An aspartate on an exposed helix sits in the middle of this site, with a short loop and further helices around it. The target is an HTH araC/xylS-type domain-containing protein from Hydrocarboniphaga effusa, and the binder is an antibody Fv. All structures and binding outcomes here are computed, not measured.

Target sequence: MNRLDGDPGASVAASRRASGTSLRMLEARAFIEAHFTHPITPTRIARHVGLATPLLNREFQRAFGESPRQVLMNCRMRAAHDRLADGTPTTEVALQVGYHSDRTFAADYRKWLSAAQ

Starting Fv: VH: QVQLVQSGGEVKKPGASVKVSCKASGYDFKDGILSWVRQAPGQGLEWMGWILLNADIAKYAQKVQGRVSMTIDTHTSTANMELRSLRSDDTAVYYCAKDYRKRTPTGRYYTDDVWGQGTTVTVSS VL: DVVMTQSPLSLPVTLGQPASISCRSSQSLLNNEGNNNLSWFQQRPGQSPRRLIYKASNRASGVPDRFSGSGSGTDFTLKISRVEAEDVGVYYCMQHLEFGYTFGGGTKVEIK

Here is the predicted structure of the unmutated complex.
């Protein structure tokens, strides 16, 4: 008699994966944290972990409560803050952390500082 | 060379306000963080806050939050720190300080600073 | 607030001998890029402070190479390899990792 395939153990494993953070989402987050100074996009991140972009965005939000763009911005703003504190000019800091516009950088930095208070 | 020249010393009564100015000489304020630091008689340094010069962004120490305002007048290259509702324990020398990055002749960069000469504020009855 | 603790509070030294000043923070000062947001300042008698060290170990402009900084995370040290008369003053560490900066209590260096 060979019917052990319906084992509750298989069902429990499926439940754990549905409620937990997947290895692909952890890898996606690690990729952002390693490459935030470059012009990476959700599409580039999705490609890194072998997912379609809509699926990455949905699963990433579910896993972490933030979008890939939000995590990217937070990494950039923390690095920017540390460099400003060391005397690096704002124009240089913006470029170093992956911004192309000083105006956009300043707006995001102001928003980030307000949220952290 | 860049210099920060501060306003002269002041004597104030409790409850009054004081405004200390800090003017860049030989260089316009353009970018980066300017800090205000105070030192009570015989005591150590106490950070009061910083302002990001090219944006309307400031951060204040908790001890003075709600009593302090830091501003920049770009036309005169002058930073101002106003401390309101003065108490006797606000008696101190007040410094402005600016960090900036400098370039060596070989093209490398390093952090340097410049400090104002200090402004003595005395709060007494 | 991040609390910065310096020791000793007073450090009498003999000219030409080494000096060592300790600074400890209540939390790690290591940032996301592996740099420590810790600076050392010198205040000579009657003068404004000046930065000696930034990012825990980098000398600022014009600082003699007898000054060196070391440490990471929560424990930091400023060393003067051979103390000179002009090194008399008070030395402060300062953290600038978080939005509110804080100084240590200071270490007074004097010639005995």
């Amino acid at each position: 008699m060979n019917r052990l395939d319906g084992d509750p153990g298989a069902s429990v494993a499926a439940s754990r994966r549905a409620s937990g953070t997947s290895l692909r989402m952890l890898e996606a987050r690690a990729f952002i944290e390693a490459h935030f100074t470059h012009p990476i996009t959700p599409t580039r991140i999705a490609r890194h972990v072998g997912l379609a972009t809509p699926l990455l965005n949905r699963e990433f939000q579910r896993a972490f409560g933030e979008s890939p763009r939000q995590v990217l911005m937070n990494c950039r703003m923390r690095a920017a803050h540390d460099r400003l504190a060391d005397g690096t000019p704002t124009t240089e800091v913006a470029l170093q952390v992956g911004y192309h516009s000083d105006r956009t950088f300043a707006a995001d930095y102001r928003k980030w500082l307000s949220a952290a208070q | 060379q860049v210099q920060l020249v501060q306003s002269g010393g002041e004597v104030k009564k409790p409850g009054a306000s004081v405004k200390v100015s800090c003017k860049a000489s030989g260089y316009d304020f353009k970018d980066g963080i300017l800090s205000w630091v105070r030192q009570a008689p015989g005591q150590g340094l106490e950070w009061m806050g910083w302002i990001l010069l090219n944006a309307d962004i400031a951060k204040y120490a908790q001890k003075v939050q709600g009593r302090v305002s830091m501003t920049i007048d770009t036309h005169t290259s002058t930073a101002n720190m106003e401390l309101r509702s003065l108490r006797s324990d606000d008696t101190a020398v007040y410094y402005c300080a600016k960090d900036y990055r400098k370039r060596t002749p070989t093209g490398r960069y390093y952090t340097d600073d410049v400090w104002g000469q200090g402004t003595t504020v005395t709060v007494s009855s | 607030d991040v609390v910065m603790t310096q020791s000793p509070l007073s450090l009498p030294v003999t000219l030409g001998q080494p000096a060592s000043i300790s600074c400890r923070s209540s939390q790690s000062l290591l940032n996301n890029e592996g740099n420590n947001n810790l600076s050392w300042f010198q205040q000579r008698p009657g003068q404004s402070p000046r930065r000696l060290i930034y990012k825990a170990s980098n000398r600022a402009s014009g600082v003699p190479d007898r000054f060196s900084g070391s440490g990471s995370g929560t424990d930091f040290t400023l060393k003067i390899s051979r103390v000179e008369a002009e090194d008399v003053g008070v030395y402060y560490c300062m953290q600038h990792l978080e939005f509110g900066y804080t100084f240590g209590g200071g270490t007074k260096v004097e010639i005995k």

H: and L: mark the binder's heavy and light chains, and residues without a prefix belong to the target. Numbering runs sequentially along each chain. Each variant is made from the template, meaning the best design so far.

At the start, CDR-L1 hydrogen-bonds to that aspartate, Asp82, while CDR-L2 and CDR-H3 meet Asp86. CDR-H1 lies against Pro89 and Thr90, and CDR-H2 and CDR-L3 reach the helical stretch from Tyr109 to Ala116.

The predicted effect of H:Asp31Thr with H:Asp99Tyr on binding is neutral. In CDR-H1, threonine keeps the contact with Pro89 but loses Thr90 and the hydrogen bond to the Thr91 backbone. In CDR-H3, tyrosine only grazes the region around Gly87, much as the aspartate does. Neither mutation is kept.

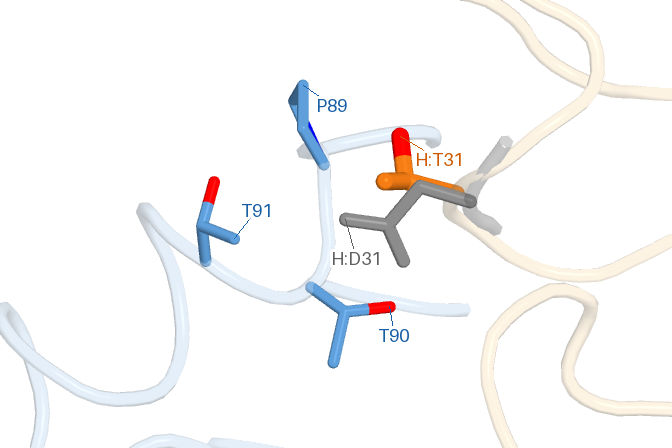
H:Asp31Thr beside Pro89, Thr90 and Thr91, with the old side chain gray, the new one orange and target residues blue. In every panel, a dashed line is a polar contact in that particular model; the discussion ignores those that don't recur across predictions.

The binder bearing L:Glu98Asn and L:Tyr101Asp, both in CDR-L3, is expected to engage the target about as tightly as the template does. Asparagine turns a glancing contact with Arg78 into a hydrogen bond, while aspartate gives up the tyrosine's faint touch on Ala85. These changes may be minor or may cancel, and the template stays.

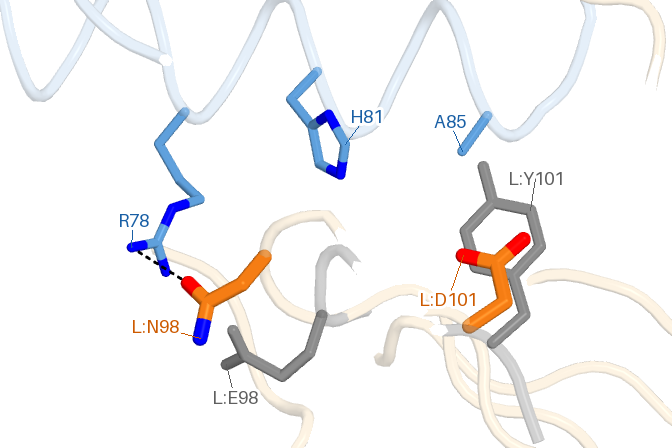
L:Glu98Asn and L:Tyr101Asp with Arg78, His81 and Ala85.

L:Asn37Met, when placed in the template, leaves modelled binding where it was. This CDR-L1 position trades a hydrogen bond to Asp82 for packing against the same residue. The exchange appears roughly even, and the asparagine remains.

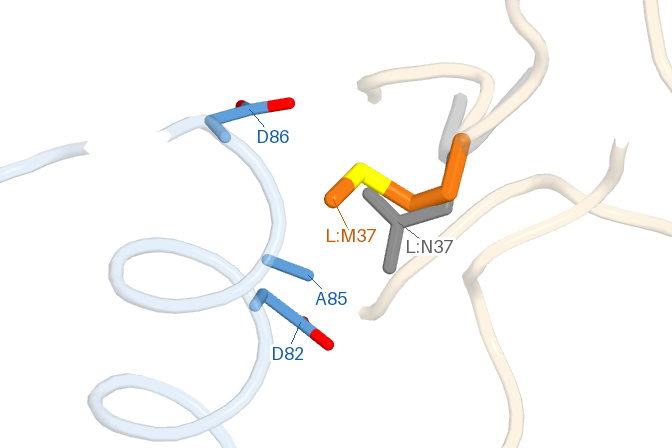
L:Asn37Met near Asp82, Ala85 and Asp86.

For the variant with H:Ala55Glu and L:Asn37Val, the computed verdict is neutral for binding. Where alanine hardly reaches Arg110, the CDR-H2 glutamate forms a salt bridge with it and rests on Ala106. However, valine cannot hydrogen-bond to Asp82, and H:Asn54 stops packing against Thr90. Gains may offset losses, and the pair is set aside.

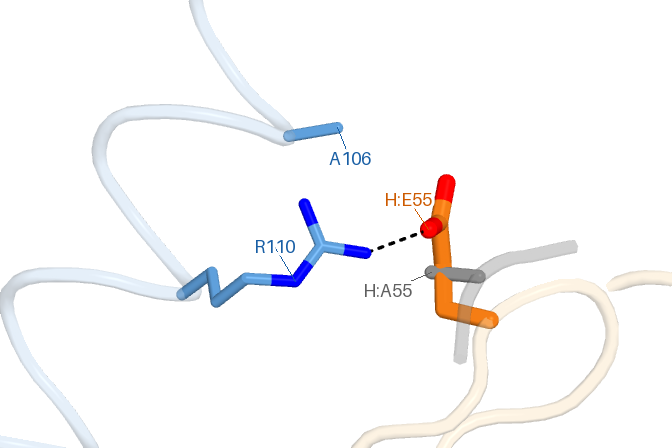
H:Ala55Glu with Ala106 and Arg110.

H:Thr111Tyr has a neutral effect on predicted binding. The CDR-H3 threonine sits against Asp86 and hydrogen-bonds to its backbone, whereas tyrosine only skims it. The contacts don't explain why that loss is tolerated. The template is unchanged.

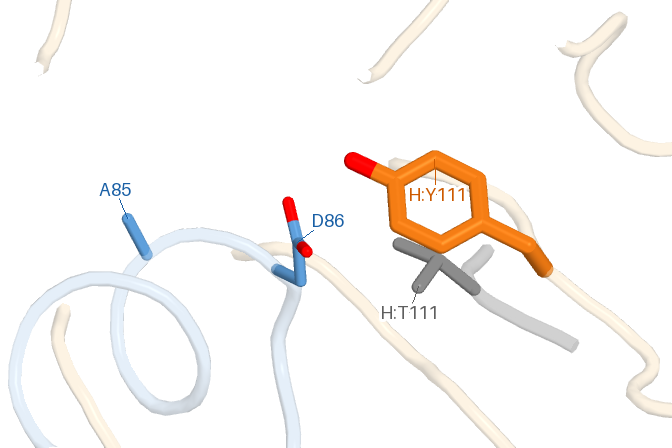
H:Thr111Tyr beside Ala85 and Asp86.

With H:Leu52Ile and L:Glu33Phe, the binder is predicted to hold the target about as tightly as the template does. The CDR-H2 isoleucine keeps Tyr109 but loses Leu84. In CDR-L1, phenylalanine retains Phe36 and swaps the salt bridge with Arg83 for packing against Arg78 and Ala79. Nearby, Asp82 gains a hydrogen bond from L:Asn35 and loses packing from L:Asn31. Neither mutation carries forward.

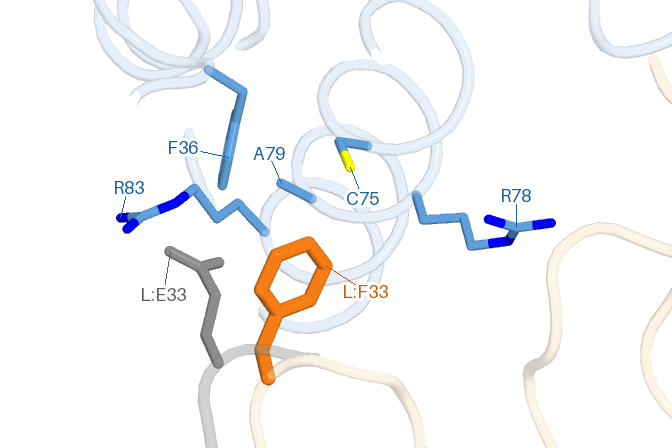
L:Glu33Phe among Phe36, Cys75, Arg78, Ala79 and Arg83.

Placing L:Asn31His and L:Tyr101Phe in the template leaves computed binding about the same. The CDR-L1 histidine hydrogen-bonds to the Arg78 backbone instead of to Asp82, while lying against Ala79 and Asp82. Phenylalanine settles on His81, where tyrosine only brushes Ala85. L:Lys55 also gains a salt bridge to Asp82, and the L:Glu98 backbone bonds to His81. Extra contacts don't guarantee a better prediction, and the template stands.

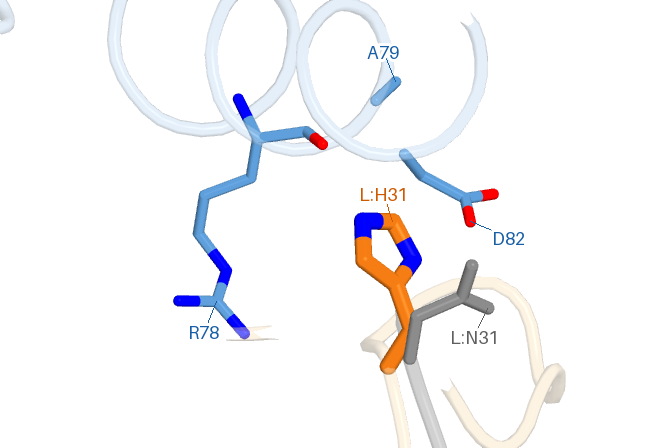
L:Asn31His with Arg78, Ala79 and Asp82.

For H:Gly32Pro with L:Asn31Gln, the predicted verdict is destabilizing for binding. In the template, the CDR-H1 glycine lightly touches Thr90 and the asparagine bonds to Asp82. The variant cannot be placed reliably on the target, so there are no new contacts to compare. Proline might restrict the loop, or the longer glutamine might fit poorly. Both are dropped.

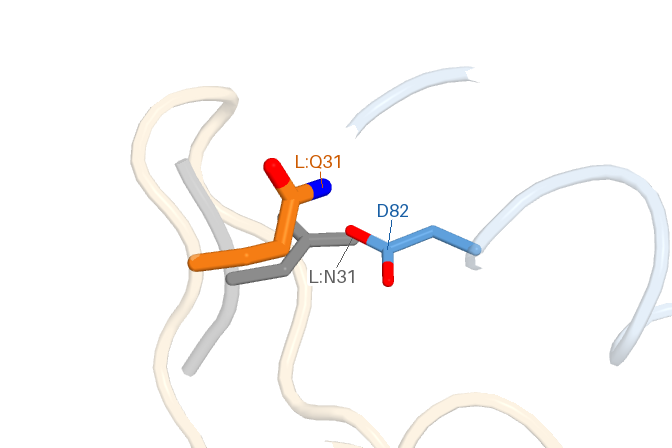
L:Asn31Gln shown with Asp82.

The effect of H:Asp99Val on predicted binding is strongly positive. The CDR-H3 aspartate makes only marginal contact with Ala85 and Gly87, but valine fits against Ala85, Asp86 and Gly87, where the helix ends. H:Arg101 adds packing on Gly87, L:Asn37 does so on Asp82, and L:Asn32 bonds to the Cys75 backbone. Removing a negative charge near Asp86 plausibly helps. Yet the earlier variant with tyrosine here gains nothing, so valine's compact shape probably matters too. This becomes the template.

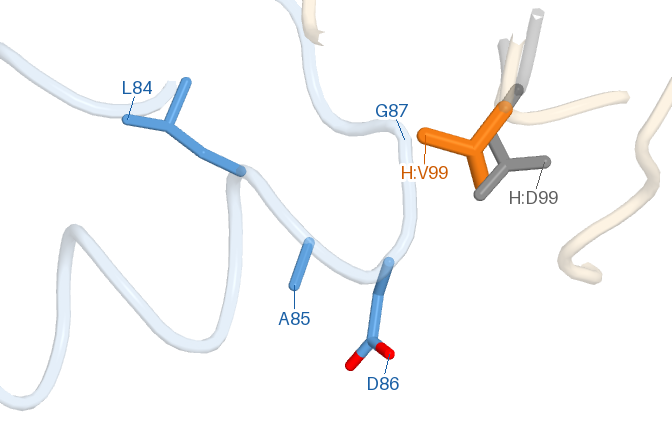
H:Asp99Val with Leu84, Ala85, Asp86 and Gly87.

The binder bearing H:Ile57Leu and L:His96Pro is modelled to engage the target more tightly than the template does. In CDR-H2, isoleucine rests only on Arg110, while leucine, which branches farther from the backbone, also reaches Tyr109 and Leu113. In CDR-L3, proline keeps Ala85 and bonds through its backbone to His81. Neighboring L:Glu98 gains a salt bridge with Arg78 and packs against His81 and Trp112, suggesting a better-seated loop. Some contacts with Ala85, Asp82 and Cys75 are lost elsewhere. Either mutation could account for the gain, and both join the template.

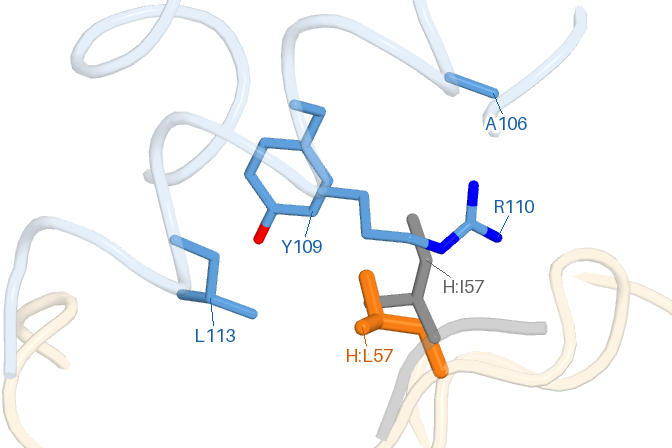
H:Ile57Leu with Ala106, Tyr109, Arg110 and Leu113.

H:Leu57Asn, when placed in the template, shifts predicted binding unfavorably. Asparagine is similar in size but polar, and it keeps Arg110 while losing Tyr109 and Leu113. New hydrogen bonds from H:Lys59 to the backbones of Leu113 and Ala116 apparently don't compensate, nor does H:Val99 regaining Ala85. As a lone mutation, this is good evidence that the patch prefers a hydrophobic partner. Leucine stays.

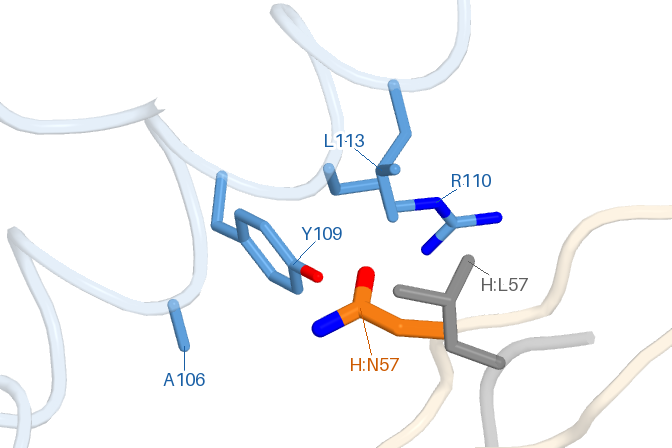
H:Leu57Asn with Ala106, Tyr109, Arg110 and Leu113.

On H:Asp56Lys with L:Leu97Tyr, the modelled verdict is destabilizing for binding. The CDR-H2 lysine loses the aspartate's slight contact with Arg110 and may be repelled by it. The CDR-L3 tyrosine packs against Arg78, which leucine only grazes, and bonds to it through its own backbone. Meanwhile, L:Glu98 loses its hold on His81 and Trp112. Charge reversal or crowding could be responsible, and neither mutation is kept.

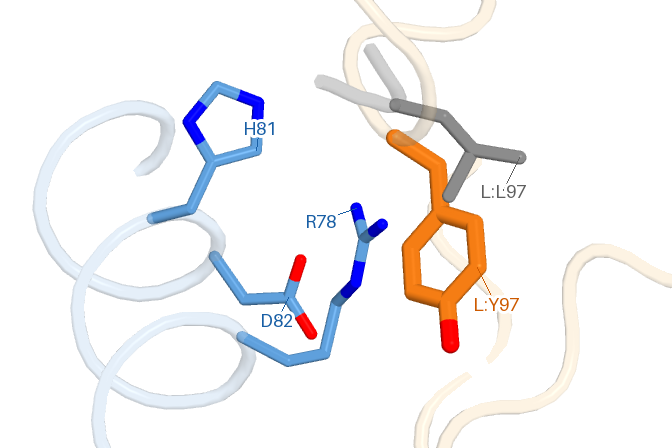
L:Leu97Tyr near Arg78, His81 and Asp82.

The computed effect of L:Leu97Ser with L:Phe99Val on binding is positive. Direct contacts explain little: serine, like leucine, scarcely meets His81, and valine rests on Ala116, as phenylalanine does in the current template. The gains appear in CDR-L1, where L:Asn31 packs against Asp82 again and L:Asn32 meets Phe36 and bonds to the Cys75 backbone. Smaller CDR-L3 side chains may let that neighboring loop settle closer. The pair enters the template together.

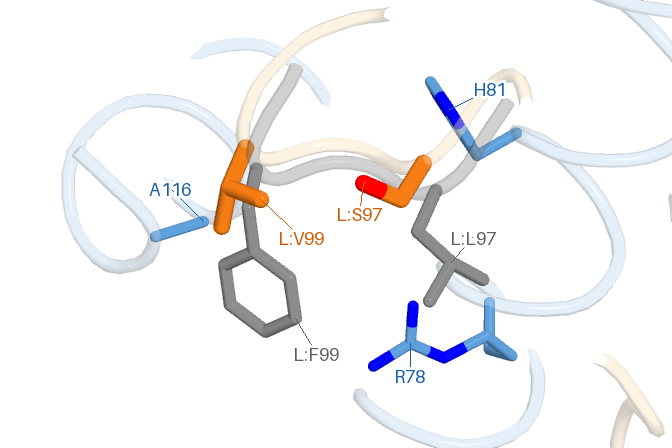
L:Leu97Ser and L:Phe99Val with Arg78, His81 and Ala116.

Carrying H:Asp31Ile and L:Pro96Thr, the binder is expected to engage the target less tightly than the template does. Isoleucine keeps Pro89 but loses the aspartate's packing on Thr90 and its hydrogen bonds to Thr90 and Thr91. Threonine reproduces the proline's contacts, yet the recent CDR-L1 gains disappear as contacts with Leu84, Arg78 and His81 form elsewhere. Since an earlier variant tolerates replacing H:Asp31, isoleucine can't simply take the blame. The template is retained.

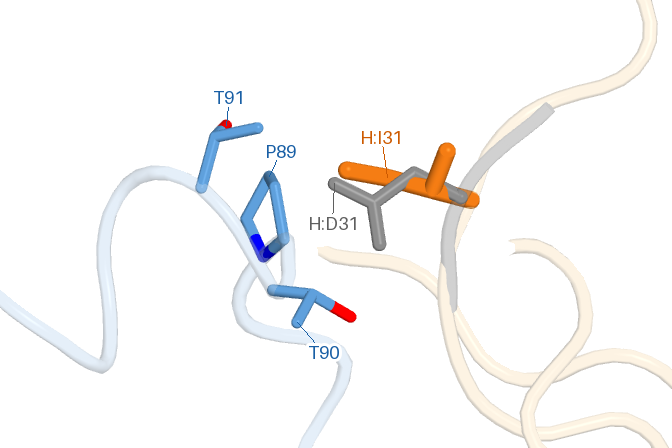
H:Asp31Ile beside Pro89, Thr90 and Thr91.

Putting H:Leu57His and L:Tyr101Asn into the template moves predicted binding in an unfavorable direction. Histidine keeps Arg110 and Leu113 but loses Tyr109, and asparagine gives up the light touch on Ala85. The same CDR-L1 contacts vanish, despite some heavy-chain gains elsewhere. Earlier variants tolerate changes at L:Tyr101, so losing leucine is the likelier cause, though it isn't isolated here. Both mutations are dropped.

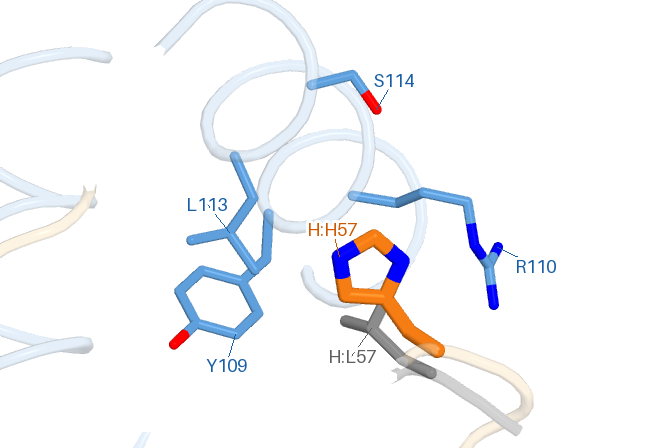
H:Leu57His with Tyr109, Arg110, Leu113 and Ser114.

The best design overall carries H:Ile57Leu, H:Asp99Val, L:His96Pro, L:Leu97Ser and L:Phe99Val. It is predicted to bind far better than the start, with a confidently modelled interface.

Final Fv: VH: QVQLVQSGGEVKKPGASVKVSCKASGYDFKDGILSWVRQAPGQGLEWMGWILLNADLAKYAQKVQGRVSMTIDTHTSTANMELRSLRSDDTAVYYCAKVYRKRTPTGRYYTDDVWGQGTTVTVSS VL: DVVMTQSPLSLPVTLGQPASISCRSSQSLLNNEGNNNLSWFQQRPGQSPRRLIYKASNRASGVPDRFSGSGSGTDFTLKISRVEAEDVGVYYCMQPSEVGYTFGGGTKVEIK

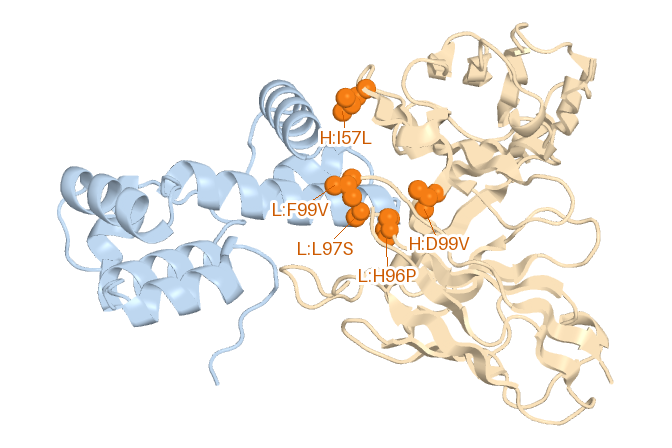
The whole final complex, with the target pale blue, the binder pale orange and side chains that differ from the start as orange spheres.

Against this target, the predictions most clearly favor well-fitted aliphatic side chains: valine at H:99 against Asp86 and Gly87, and leucine at H:57 across Tyr109, Arg110 and Leu113. They also favor proline at L:96 and small residues at L:97 and L:99, although that evidence comes from paired mutations. In this arrangement, L:Glu98 reaches Arg78, His81 and Trp112.

The favored design also keeps a polar network. L:Asn31 and L:Asn37 bond to Asp82, H:Asp31 and H:Asn54 bond to Thr90, and salt bridges join L:Lys55 to Asp86, L:Glu33 to Arg83 and H:Arg101 to Glu92. Several of these positions tolerate replacement without improving, and the others are untested. The predictions argue against aspartate at H:99 and polar residues at H:57. They also disfavor H:Gly32Pro with L:Asn31Gln, H:Asp56Lys with L:Leu97Tyr, and H:Asp31Ile with L:Pro96Thr.